# Minibinder variants against a DUF5133 domain-containing protein

Target, DUF5133 domain-containing protein: MLMAHPAVLEELLRRYEELRTRHGEAAARQLEDVSYTLCVSTGTRDIAAALTVARDQLRRSAPRRDDVVSA

Starting binder: SPPTGAELLERIFRALAQLKEEVRKNLAANGGRPDYRPLIQALRRALSDNALTASDAEVAEFVRKGVEVYRAENQ

In silico complex, binder last:
């Protein structure tokens, strides 16, 4: 199982941002489930902490964000 | 061929959504005190149902964290 794999975290964050802009009971429930998954997957207790951890992990795992060209 | 990141997410999302529901029921049935044994078995079943594997240590940690997160959200 690849919990906290960068691709999984990236998709979780994408879904979180998409769902938080939607209205309705179904969207609210889905947002709760995504938030829960983010918290459990990042080992944090709240969504603000989970978002910070997930974004930091993705930043460290994103090779094309390396603006310093070696050699 | 290995699953894509999006496919892995769908599987993990389903398994943890199932865990969240089992935690809710477990806490309601037990006066707010978690009974970890059925939660561990529920997560194992949810992982298997979604073609995921995890060590016993990972399962226990996700159950423990799942209860902790649920309680924090519902205080």

All structures and binding outcomes described here were computed, and none was measured.

Step 1. The first change, K20I, replaced a lysine in binder helix 1 that formed a salt bridge with target Glu32. The variant scored level with the starting design, which remained the running best. Ile20 only grazed target Tyr36, so the lost charge pair seemed to have contributed little in this setting.

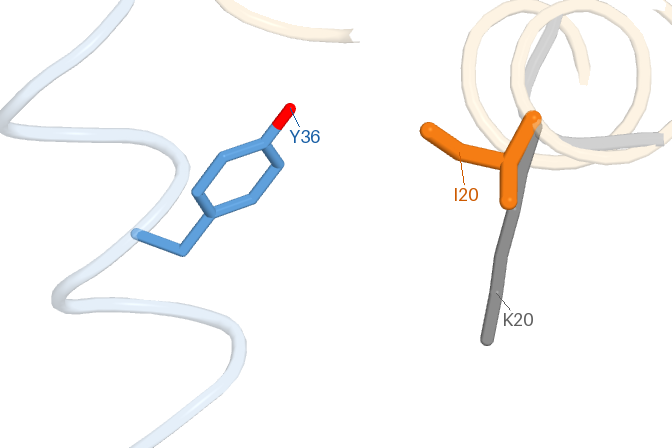
K20I beside target Tyr36, with the old binder overlaid on the new pose, the old side chain gray, the new one orange and the target residue blue. In every panel, a dashed line is a polar contact in that particular model; the description keeps to bonds found in a majority of the models.

Step 2. E10H and L16F came together in helix 1, where binder Glu10 had paired with target Arg15 and Leu16 had rested against target Thr37. The modelled interface neither improved nor deteriorated, and neither change was kept. His10 scarcely reached Arg15, while Phe16 covered target Thr37 and Val40. The ring apparently had room, though a gain at one position could have masked a loss at the other.

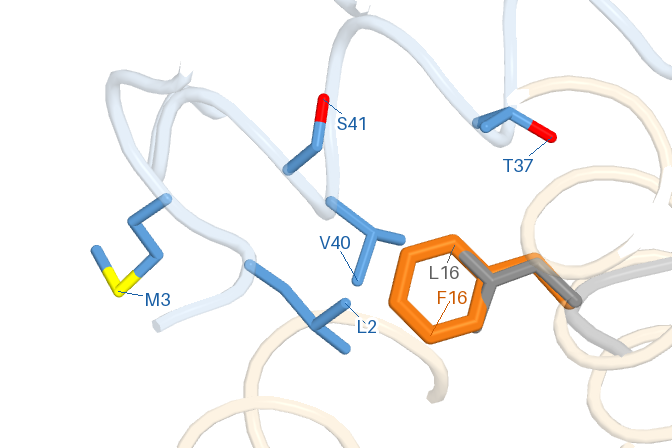
L16F among target Leu2, Met3, Thr37, Val40 and Ser41.

Step 3. E10M put an uncharged, flexible side chain in place of the binder glutamate that bridged to target Arg15. This scored about the same as the running best and was set aside. Met10 made no lasting contact with the target, which suggested that this salt bridge was dispensable.

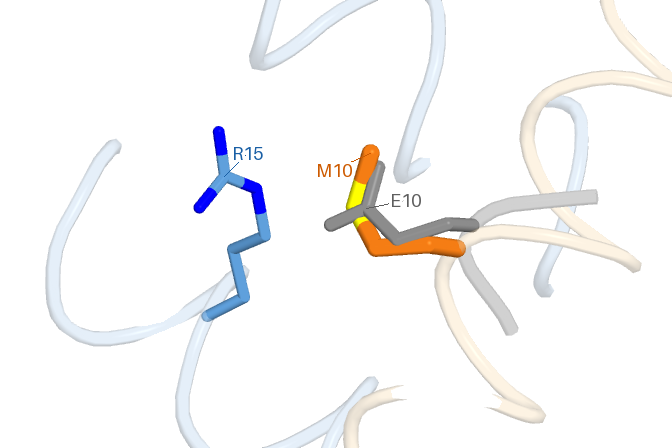
E10M near target Arg15.

Step 4. V23I enlarged a helix 1 residue that had no stable contact with the target. In silico, the variant merely matched the running best. Ile23 brushed target Tyr36, probably too lightly for one extra carbon to bury any useful surface.

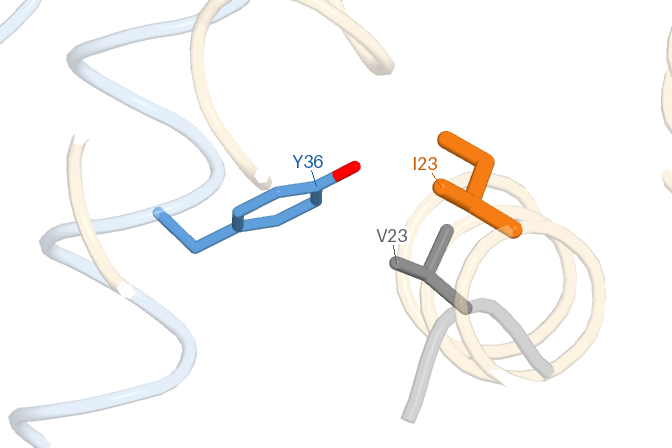
V23I near target Tyr36.

Step 5. I12Y changed a helix 1 residue lying against target Leu2 and Val8, and T53P changed a binder loop residue with no regular target partner. The pair made no appreciable difference and was not carried forward. Tyr12 met target Met3, Val8 and Thr37 and hydrogen-bonded to Ser41, while Pro53 stayed unengaged. The new bond may only have repaid the cost of taking a hydroxyl out of water.

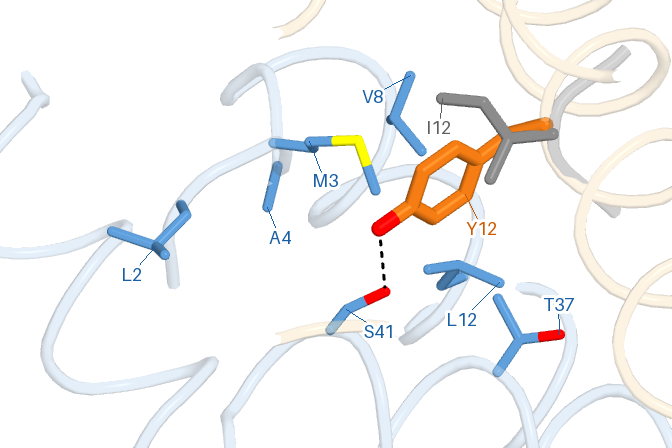
I12Y with target Leu2, Met3, Val8, Thr37 and Ser41.

Step 6. With E10V, a short, branched side chain replaced the binder's salt-bridge partner for target Arg15. The result was on a par with the running best, which stayed in place. Like methionine, Val10 found no consistent partner on the target, further evidence that the prediction depended little on a charge here.

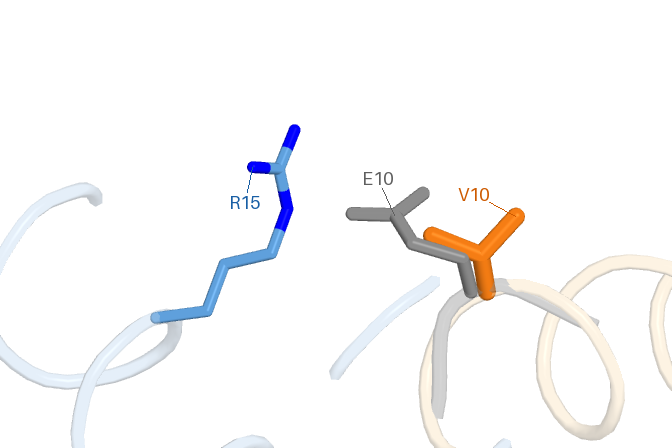
E10V near target Arg15.

Step 7. L16F and L19F made two helix 1 leucines aromatic. Leu16 had sat against target Thr37, and Leu19 had just reached target Tyr36. The variant scored neither above nor below the running best, and both leucines were retained. Phe16 spread over target Met3, Thr37 and Val40, whereas Phe19 remained at the fringe of Tyr36. The contacts did not explain why the wider coverage brought no benefit.

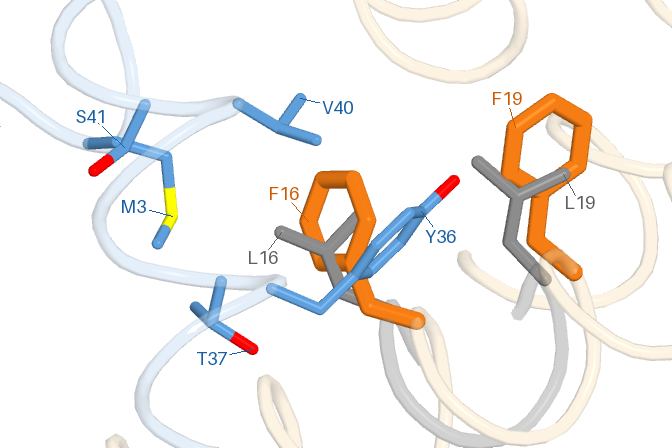
L16F and L19F with target Met3, Tyr36, Thr37, Val40 and Ser41.

Step 8. L19A trimmed the binder leucine that skimmed target Tyr36, and L47R put a charge at a helix 2 position with no persistent target contact. The outcome was a tie, leaving the running best unchanged. Neither new residue engaged the target, but the binder shifted. Its Ala51 and Thr53 formed backbone-to-backbone hydrogen bonds with target His5 and Met3, respectively, and its Leu52 met target Ala4, while its Phe62 left Met3. These gains and losses may have cancelled.

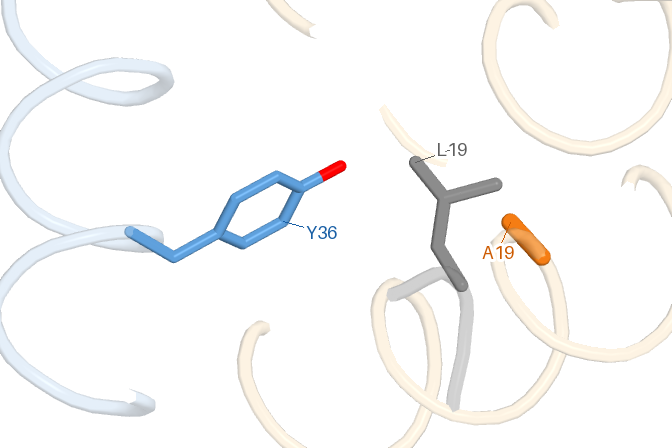
L19A near target Tyr36.

Step 9. E10D shortened the acidic binder side chain paired with target Arg15. The modelled interface held steady, and the change was not adopted. Asp10 preserved the salt bridge. Since keeping and removing that bridge had given similar results, position 10 appeared broadly tolerant.

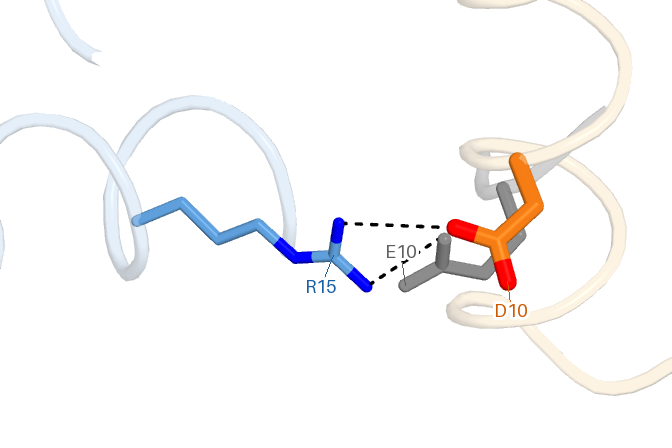
E10D near target Arg15.

Step 10. F13L exchanged a helix 1 aromatic ring, which pressed against target Asp33 and Val34, for a smaller aliphatic group. The variant scored far above the running best and took its place. Leu13 kept the Val34 contact and lay against target Thr37 instead of Asp33. Leucine probably fitted this part of the target helix better than a rigid ring beside an acidic residue, and may have let the neighbouring binder residues settle closer.

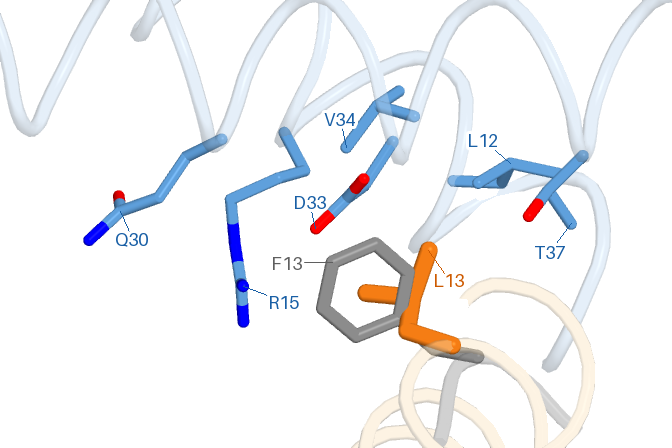
F13L with target Leu12, Arg15, Asp33, Val34 and Thr37.

Step 11. On the design now carrying Leu13, A6N introduced an amide early in helix 1, where alanine had touched target Glu11. It performed about as well in silico and was left out. Asn6 hydrogen-bonded to target Arg15. Elsewhere, binder Glu68 gained contact with target Arg45 and binder Leu16 lost contact with target Tyr36, in what looked like an even trade.

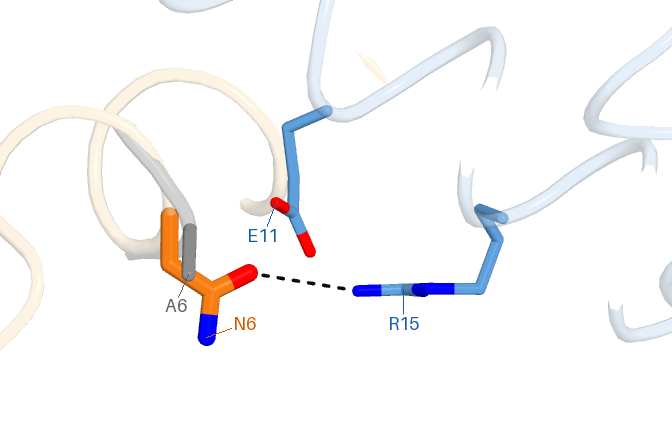
A6N with target Glu11 and Arg15.

Step 12. F62N and K65R altered binder helix 3. Phe62 had contacted target Leu2, Met3 and Val40, and Lys65 had lain along target Val40 and Gly43. The modelled interface improved, and both changes entered the running best. Asn62 retained Leu2 and Val40, while Arg65 kept the lysine's partners, reached target Met1 and hydrogen-bonded to the Val40 backbone. Arginine is well suited to the free carbonyls near a helix end, a plausible source of the gain, but neither change was tested alone.

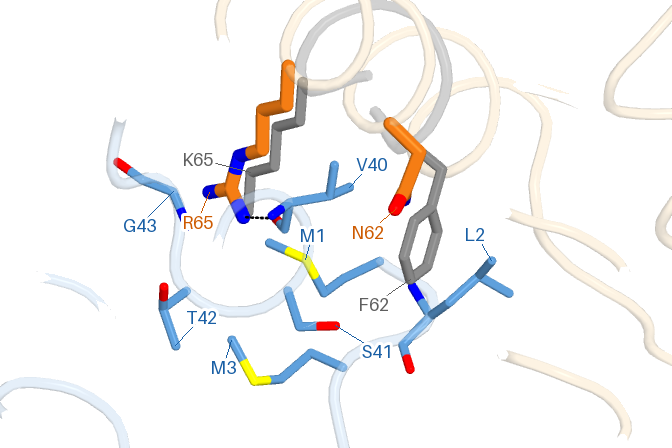
K65R and F62N with target Met1, Leu2, Met3, Val40 and Gly43.

Step 13. E10I and L16K were combined in helix 1. Binder Glu10 had bridged to target Arg15, and Leu16 by now nestled among target Leu2, Tyr36, Thr37 and Val40. The variant underperformed in silico by a wide margin and was dropped. It could not be placed reliably on the target, so its contacts were unknown. Because position 10 had tolerated several replacements, the likelier cause was a lysine charge in a largely nonpolar site, although that change was not isolated.

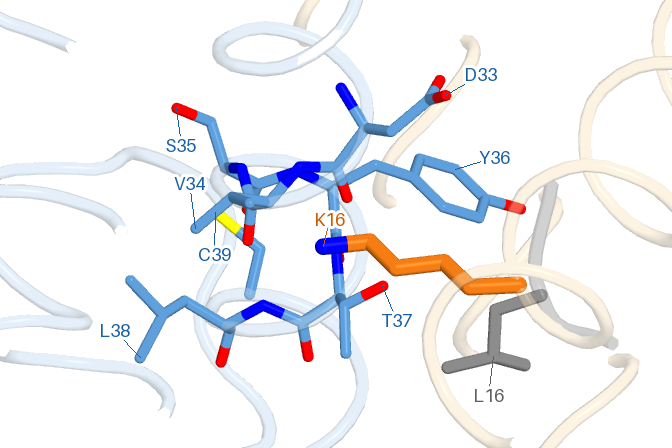
L16K overlaid on the earlier design's pose, beside target residues Asp33 to Cys39.

Step 14. V69I and E73Y added bulk to helix 3, where binder Val69 sat against target Tyr36, Cys39 and Val40, and Glu73 only just met Tyr36. This pair scored far below the running best and was discarded. Ile69 kept the valine's partners, Tyr73 made glancing contact with target Ser35 and Cys39, and binder Lys20 gained a salt bridge to target Glu32. Those contacts did not account for the drop. Crowding at position 69 or a poorly accommodated tyrosine hydroxyl could have been responsible.

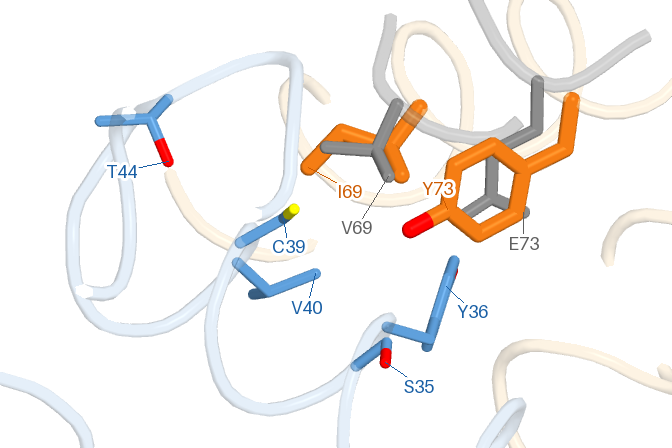
V69I and E73Y with target Ser35, Tyr36, Cys39 and Val40.

Step 15. L16I moved the branch point of the binder side chain that contacted target Leu2, Tyr36, Thr37 and Val40. The two designs scored much alike, so leucine stayed. Ile16 held only Tyr36 and Thr37, and binder Asn62 lost its contact with Val40. Together with the phenylalanine and lysine variants, this suggested that nonpolar character mattered more here than exact shape.

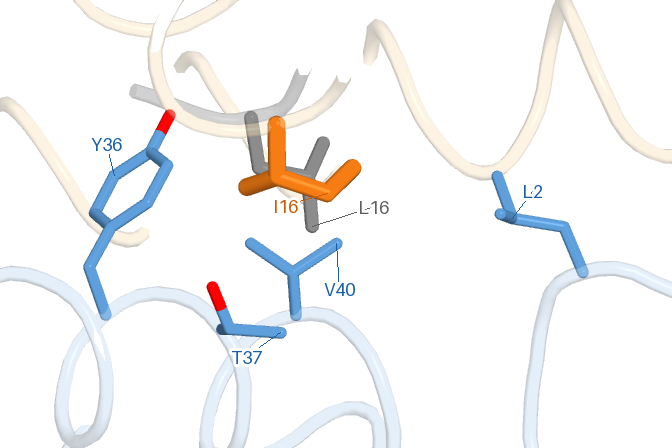
L16I with target Leu2, Tyr36, Thr37 and Val40.

Step 16. E73F replaced the helix 3 glutamate at the edge of target Tyr36. The variant outperformed the running best in silico and succeeded it. Phe73 settled against target Ser35, Tyr36 and Cys39, and binder Lys20 gained its bridge to target Glu32. That bridge had also appeared in step 14, so burial of the ring was the more persuasive explanation. The contrast with that step could have come from the tyrosine hydroxyl, from Ile69 or from both.

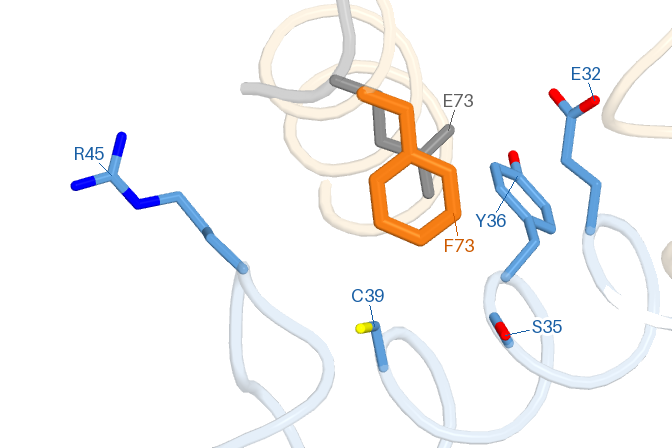
E73F with target Glu32, Ser35, Tyr36, Cys39 and Arg45.

Step 17. I12R placed a long, charged side chain in helix 1, where isoleucine had contacted target Met3 and Val8. The modelled interface was no better or worse, and Ile12 remained. Arg12 ran alongside target Leu2 and Thr37 and hydrogen-bonded to the Leu2 backbone and to Ser41. These polar partners probably compensated for bringing a charge into the interface.

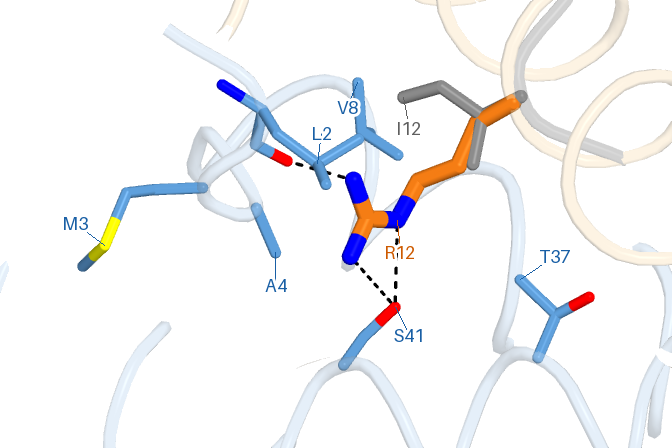
I12R with target Leu2, Met3, Val8, Thr37 and Ser41.

The best design overall came from step 16 and carried F13L, F62N, K65R and E73F. It scored far above the starting design, and its interface was predicted with confidence.

Final binder: SPPTGAELLERILRALAQLKEEVRKNLAANGGRPDYRPLIQALRRALSDNALTASDAEVAENVRRGVEVYRAFNQ

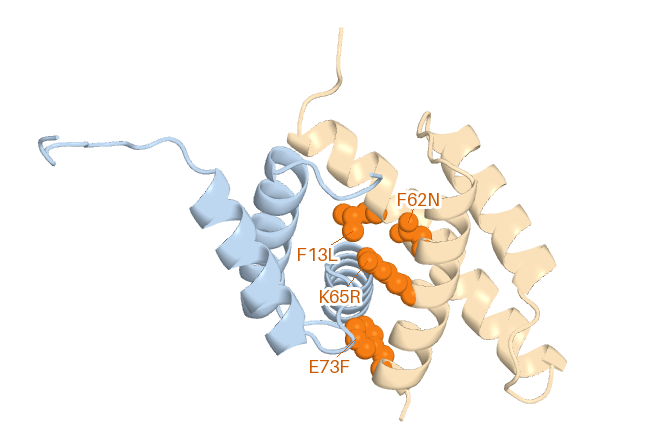
The whole final complex, with the target pale blue, the binder pale orange and the side chains that differ from the start as orange spheres.

The predictions favored a binder that covered the target's helical surface around Val8 and from Val34 to Val40 with mostly nonpolar side chains. In binder helix 1, Leu8, Leu9 and Ile12 lay over target Met3, Val8, Glu11 and Leu12, while binder Leu13 and Leu16 covered target Val34, Thr37 and Val40. The clearest preference was for leucine over phenylalanine at position 13. Position 16 accepted leucine, isoleucine or phenylalanine, and position 12 also accepted long side chains able to hydrogen-bond to target Ser41.

In binder helix 3, the predictions favored Val69 with Phe73 against target Tyr36 and Cys39, and Asn62 with Arg65 near target Leu2 and the Val40 backbone. The combinations to avoid were Lys16 with Ile10, probably because of the buried charge, and Ile69 with Tyr73. The salt bridges from binder positions 10 and 20 looked optional when removed from the starting design, and the changes tried at positions 6, 19 and 23 offered no predicted gain in binding.